Mutating a nanobody against a MarR family regulator

The target was a MarR family transcriptional regulator from Hyphomicrobiales, or possibly one domain of it. The site was a mostly helical surface where a hydrophobic patch lay among charged side chains.

Target sequence: MQEATHESRPVTETAAGPDSHEEKWPLLERPGFLARRLHQIHVSLFSERCAEFRITPLQYSLLSALSELEEADQTRLARAVALDRTTTTGALKRLEIRGLLRRVTSDRDRRSQACRMTPEGEILLRAMEASVRAAHEATVESLSSTEQATLIALLKRAVAAHEDRLASGMPSA

Starting nanobody: QVQLVESGGGLVQPGRSLRLSCAASGYDISGFYMAWYRQAPGKQRELVASITSSGSTYYADSVKGRFTISRDNGKNTVYLQMNSLKPEDTAVYYCNVGAGEYWGQGTQVTVSS

This is the structural model for those sequences.
Amino acid sequence: MQEATHESRPVTETAAGPDSHEEKWPLLERPGFLARRLHQIHVSLFSERCAEFRITPLQYSLLSALSELEEADQTRLARAVALDRTTTTGALKRLEIRGLLRRVTSDRDRRSQACRMTPEGEILLRAMEASVRAAHEATVESLSSTEQATLIALLKRAVAAHEDRLASGMPSA
Amino acid sequence: QVQLVESGGGLVQPGRSLRLSCAASGYDISGFYMAWYRQAPGKQRELVASITSSGSTYYADSVKGRFTISRDNGKNTVYLQMNSLKPEDTAVYYCNVGAGEYWGQGTQVTVSS
């Protein structure tokens, strides 16, 4: 691969004719691509720092959401972690098998069950706190404290602008 | 292929001490979250103590100040030192690795006068 090399450098001024210069849009300047790349880096660091717990980032997010919500069905959890229902259901099943959450009958919808954390799940979240913080800190460690605060604020604002899409969540089954 | 073997249980009088051991084989425990659970007859299994790879510990309120979890990575073993034992500590004690992934067979602890 590296023997068939071409220099992968930012394209900054190479294609500028007088009237065509603003139409170039390198992949590395696109916020969607950068967000995906940063997420991939975070997942890798999370896996390294949290390996001892045998909990994936998705599983951690579900447990965290459930801790905040206290009791939630699969649809609400899928929306809280911004994932589709099928993926969420599979992850919840695996967490249940491990004894980290349990199913309860929901008064709101007899055809669906809500989830609650077990005491073991709550204790696990607490035990993971330092490792999870370290993974997040490592993800953005090349930025100054001020730059990290700015990044978080800008990401929050960009995400909040699409609140209607997030509130709708995944399609209902 | 993971095998966790608990030992050190037995019958003791209230106020006495026991040290439980959990020896692992086929698996290096040095980088893993480890725990002791117990289950009394007719009761739900409960988490007693846990320890992270960095040494941070958790204890159930019922055992705080009396029990100490530790690990010896050189011996691939986790310990539970149980002091000031009470009849309420009577249970089968289980070693666990990886937050519910692998379980030992258990060792009986009976505290009675």

On the target, F53, I123, L124 and A127 formed the patch, with E48, R49, E52, R98, E120, R126 and the loop residue R54 around it. Numbering is sequential along each chain rather than following an antibody scheme, and all mutations were in the binder. The structures and binding effects described here were inferred by computation, not observed in experiments.

1. The first step was Y33M, in CDR1. The tyrosine packed against target E52, F53, L124 and A127 and hydrogen-bonded to E52 through the backbone. The variant was predicted to bind far worse and was discarded. It could not be placed reliably on the target, suggesting that a flexible hydrophobic chain was a poor substitute for the broad ring.

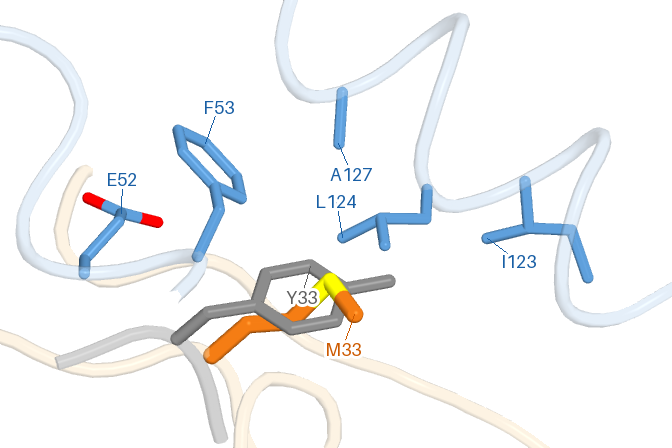
Y33M is shown beside target E52, F53, I123, L124 and A127, with the old side chain gray, the new one orange and target residues blue. In every panel, a dashed line is a polar contact in that particular model; the text follows the consensus of the predictions, so the two can differ.

2. G98F and A99G changed CDR3, where both original residues made backbone hydrogen bonds to target R98 and the alanine touched target L124. Predicted affinity rose, and this became the running best. Binder F98 packed against target E120, I123 and L124 and made a backbone hydrogen bond to target R54, while G99 only grazed R54. Added hydrophobic burial may have outweighed the loss of binder F32's packing and one Y33 backbone bond, though neither mutation was tested alone.

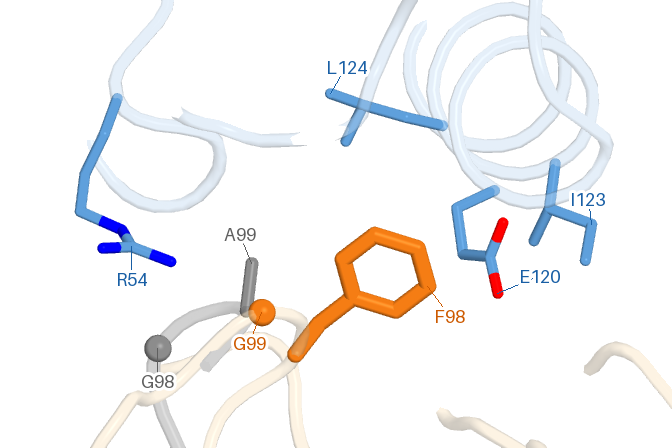
G98F and A99G appear with target R54, E120, I123 and L124, the old binder overlaid on the new pose.

3. Y33N was paired with Y58W in CDR2. Y33 still covered target E52, F53, L124 and A127, and Y58 rested on target I123. The pair came out far behind in the prediction and was dropped. No dependable pose emerged. Asparagine seemed ill suited to the hydrophobic patch, but its effect could not be separated from the tryptophan's.

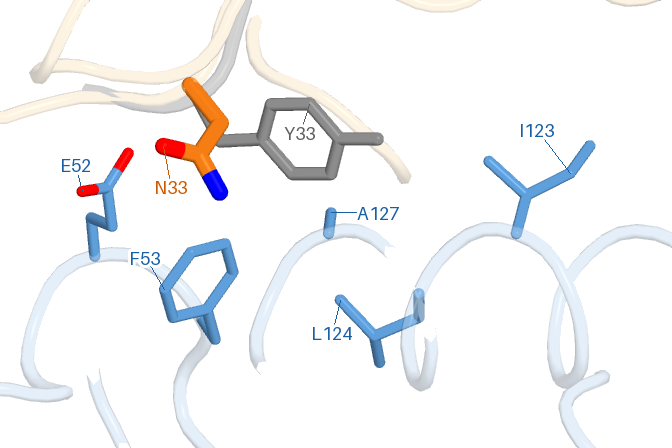
Y33N, overlaid on the earlier pose, is drawn with target E52, F53, I123, L124 and A127.

4. Y33D, S53K and Y58M altered the same two tyrosines and the CDR2 serine that hydrogen-bonded to target E52. The predicted effect was strongly negative, leaving the running best unchanged. The binding arrangement was uncertain. Lysine could in principle have paired with E52, but aspartate brought a like charge toward that glutamate, and two aromatic contacts were removed at once.

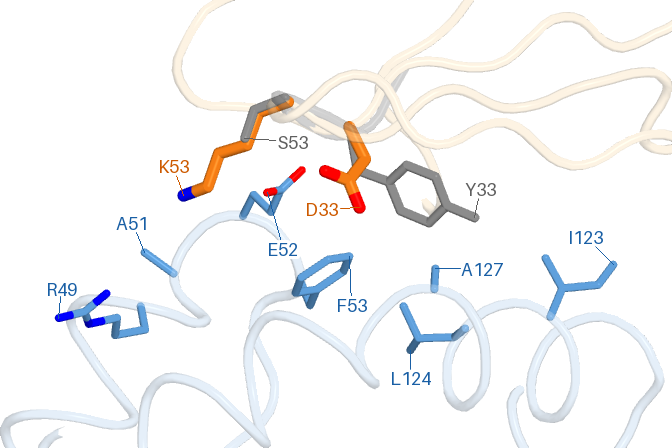
Y33D and S53K, overlaid on the earlier pose, appear with target R49, A51, E52, F53, I123, L124 and A127.

5. S53N alone replaced the serine, whose backbone and side chain both bonded to target E52. Predicted affinity fell sharply, and serine was retained. The model found no convincing placement. Since asparagine can also donate hydrogen bonds, the position may have required a particular geometry as well as polarity.

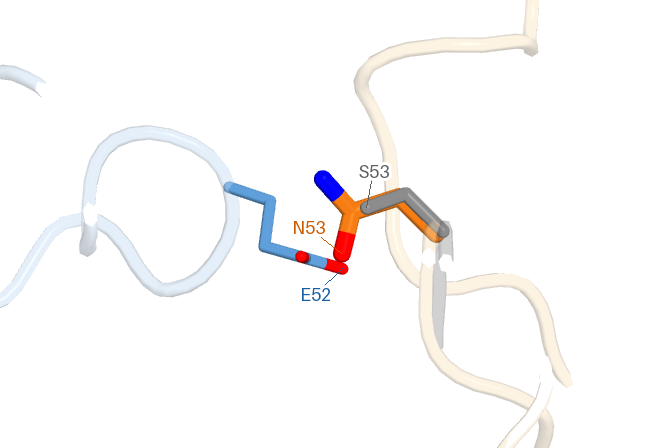
S53N is overlaid on the earlier pose beside target E52.

6. Y33D was next made singly, replacing the ring that lay on target E52, F53, L124 and A127. It was predicted to bind much worse and was set aside. Again there was no trustworthy pose, plausibly because a short carboxylate suited neither the hydrophobic patch nor the nearby glutamate. This mutation could therefore have accounted for step 4, which revealed little about its two companions.

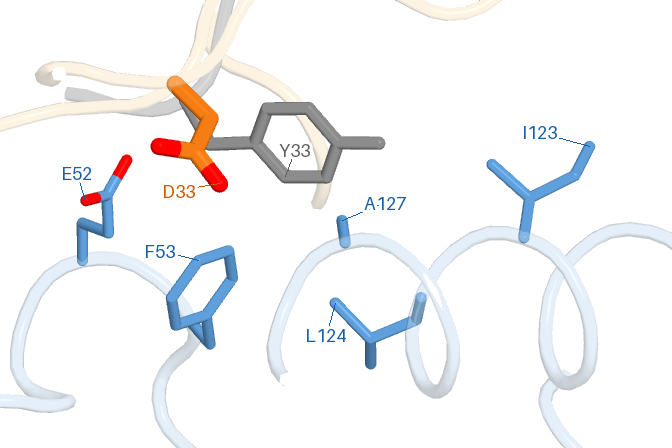
Y33D is overlaid on the earlier pose among target E52, F53, I123, L124 and A127.

7. Y58F removed the hydroxyl from the ring on target I123, while G100S changed a CDR3 residue that brushed target R54. The predicted effect was positive, and both were carried forward. F58 now packed against target R126 and A127, while S100 remained peripheral. In the binder framework, Y37 gained a hydrogen bond and packing with target E120, and L47 also met E120, although F98 lost its packing on I123. The less polar ring may have let this face settle more favorably, but the serine could also have contributed.

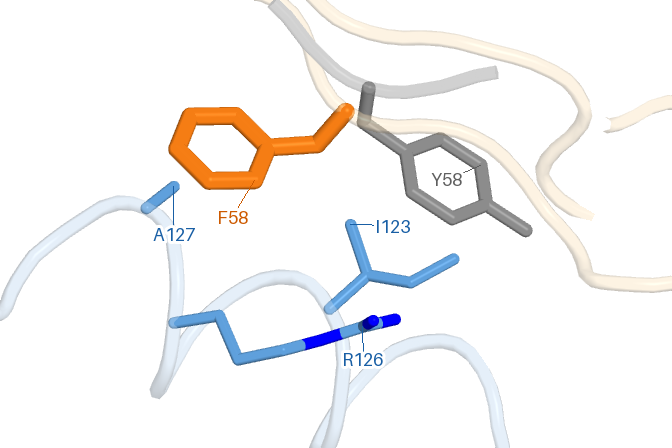
Y58F is shown with target I123, R126 and A127.

8. Y27K and G31A in CDR1 accompanied G99D in CDR3. The original residues made only glancing contacts: Y27 with target R54, G31 with target E52, and G99 with target R54 and R98. The variant came out well behind in the prediction and was not kept. D99 formed a salt bridge with R54, but binder F98 lost its backbone bond to that arginine. K27 had no persistent contact, and A31 stayed marginal. The new charge pair may have come at the expense of a useful loop conformation.

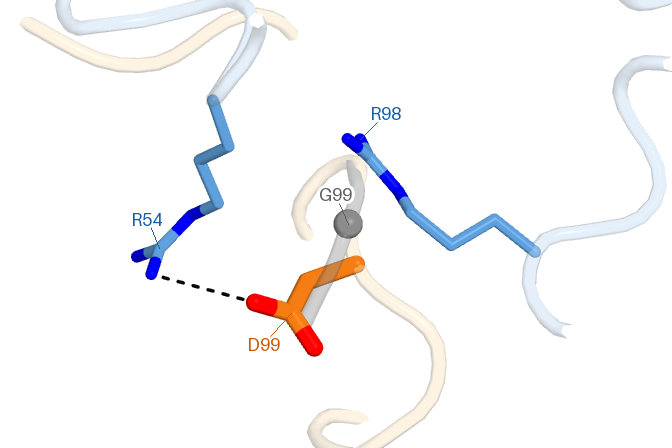
G99D is drawn with target R54 and R98.

9. S53H placed an imidazole where serine hydrogen-bonded to target E52. The predicted effect was large and negative, so the running best stood. No pose could be assigned with confidence. Like asparagine, histidine may have been unable to present its donor groups to the glutamate at a suitable distance and angle.

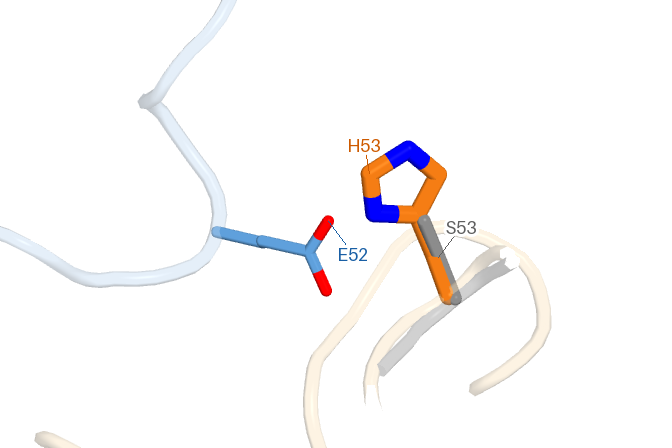
S53H is overlaid on the earlier pose next to target E52.

10. F32V reduced a CDR1 side chain that by then only skimmed target E52 and R54. The variant was predicted to bind better and became the running best. Valine hardly touched E52, but binder Y27 gained a hydrogen bond to R54. The benefit was probably indirect, with removal of an underused ring allowing the tyrosine and arginine to meet.

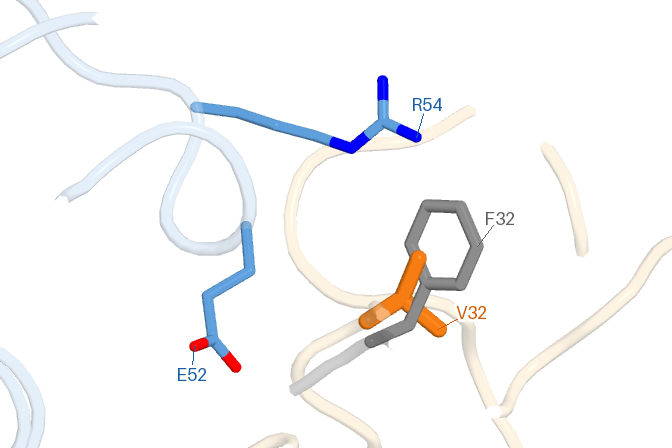
F32V appears beside target E52 and R54.

11. S53R, T57A and Y59F all lay in CDR2. The serine bonded to target E52, T57 had no lasting contact, and Y59 lightly touched target I123 and R126. The trio came out ahead in the prediction and was adopted. Binder R53 kept the backbone bond to E52, added packing and a salt bridge with it, and hydrogen-bonded to the backbone of target E48 and R49. A57 and F59 made no new contacts, while Y33 lost a backbone bond to E52 and F98 lost packing on target F53. Arginine's reach and multiple donors, which asparagine and histidine could not match, offered the likeliest explanation, though it was not tested alone.

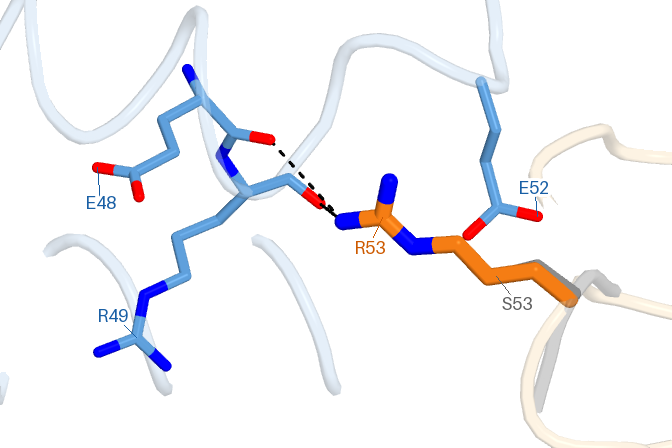
S53R is shown with target E48, R49 and E52.

12. Y33R and F59L replaced the ring on target E52, F53 and A127 and a peripheral ring near target I123 and R126. Predicted affinity dropped steeply, and neither was retained. The complex had no well-defined pose. Although arginine might have paired with E52, placing its charge over the hydrophobic patch was probably costly; the leucine's share was unknown.

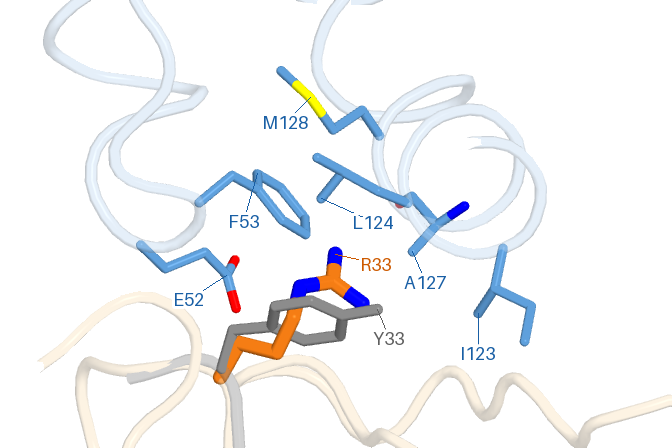
Y33R, overlaid on the earlier pose, appears with target E52, F53, I123, L124, A127 and M128.

13. Y33F removed the hydroxyl from the ring on target E52, F53 and A127, while F59Y and S100G restored starting residues at positions with only faint contacts. This variant was predicted to bind far worse and was rejected. F33 preserved the packing and added target L124, and F98 regained target E120. Y59 remained marginal and G100 lost contact. However, binder Y27 lost its bond to target R54, and Y37 lost both its bond and packing with E120. These indirect losses may have explained the decline, but could not be traced to one mutation.

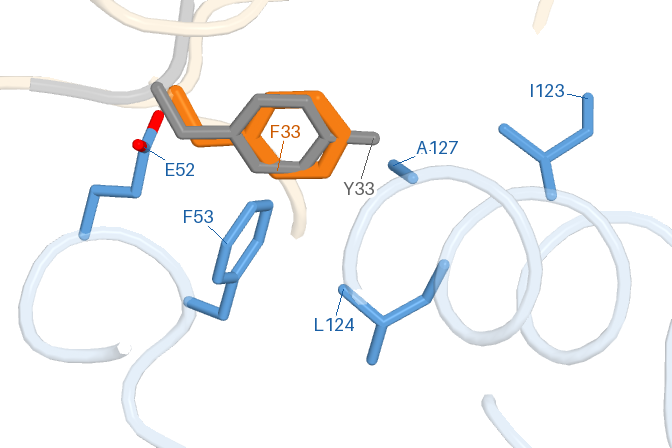
Y33F is drawn among target E52, F53, I123, L124 and A127.

14. Y33F was combined with F58N and G99A. Beforehand, Y33 lay on target E52, F53 and A127, F58 on target R126 and A127, and G99 at the fringe of target R54 and R98. The predicted effect was strongly negative, and the running best remained. F33 exchanged E52 for L124, A99 made backbone bonds to both R54 and R98, and binder F98 added packing on target E120 and I123. Yet N58 scarcely touched the target, and the binder's Y27, L47 and R53 lost contacts with target R54, E120 and E48, respectively. Losing the ring at position 58 was a plausible cause, although both Y33F variants also shared the loss of the Y27 bond.

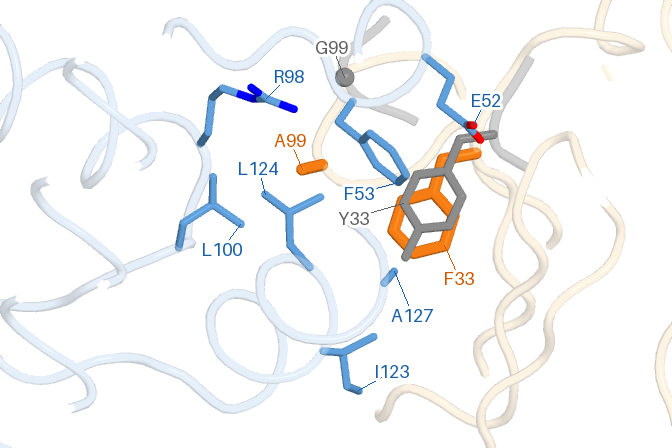
Y33F and G99A appear with target E52, F53, R98, L100, I123, L124 and A127.

15. Y27P, S50V and R53A changed the tyrosine bonded to target R54, a CDR2 serine just touching target I123, and the arginine engaging target E48, R49 and E52. Predicted affinity fell greatly, and the mutations were discarded. No credible pose remained. Removing two polar anchors was a likely reason, although proline might also have distorted CDR1 and the valine's effect was unresolved.

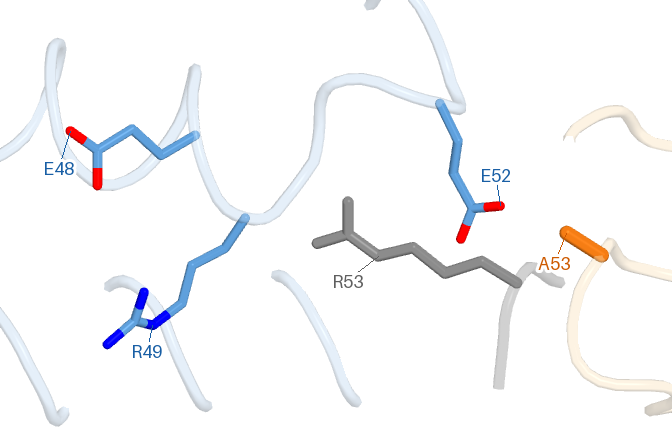
R53A is overlaid on the earlier pose with target E48, R49 and E52.

The best design was that of step 11, carrying F32V, S53R, T57A, Y58F, Y59F, G98F, A99G and G100S. It was predicted to bind far better than the starting nanobody, with a confidently modelled interface.

Final nanobody: QVQLVESGGGLVQPGRSLRLSCAASGYDISGVYMAWYRQAPGKQRELVASITRSGSAFFADSVKGRFTISRDNGKNTVYLQMNSLKPEDTAVYYCNVFGSEYWGQGTQVTVSS

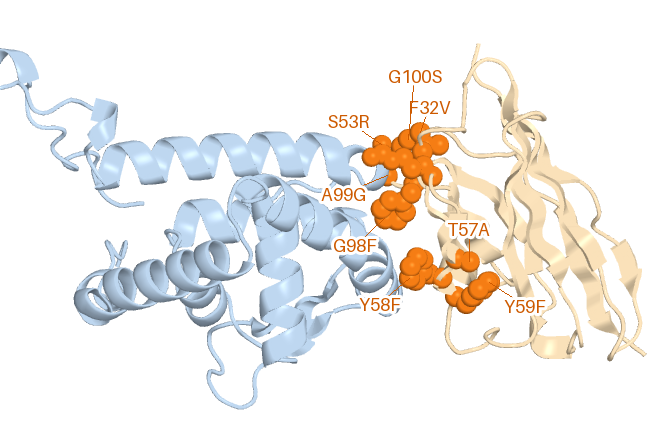
The whole final complex is shown with the target pale blue, the binder pale orange and side chains differing from the start as orange spheres.

The predictions favored a binder that covered the hydrophobic patch with aromatic rings: tyrosine at position 33 against target E52, F53 and A127, phenylalanine at 98 against target L124, and phenylalanine at 58 against target R126 and A127. Binder L47 and T52 added packing on target I123 and F53, respectively. Around this core they favored long hydrogen-bonding side chains, with binder R53 reaching target E52 and the E48 and R49 backbone, Y27 reaching target R54, and Y37 reaching target E120. Valine was preferred to phenylalanine at binder position 32.

They disfavored methionine or aspartate at binder position 33 and asparagine or histidine at 53. Every other replacement of Y33, and both replacements of G99, also fared poorly in the predictions, though only in combinations. Binder K64 remained near the like charge of target R126, a possible liability that was never tested. In general, the predictions favored new contacts that preserved the surrounding hydrogen bonds over an added salt bridge or extra packing that came with their loss.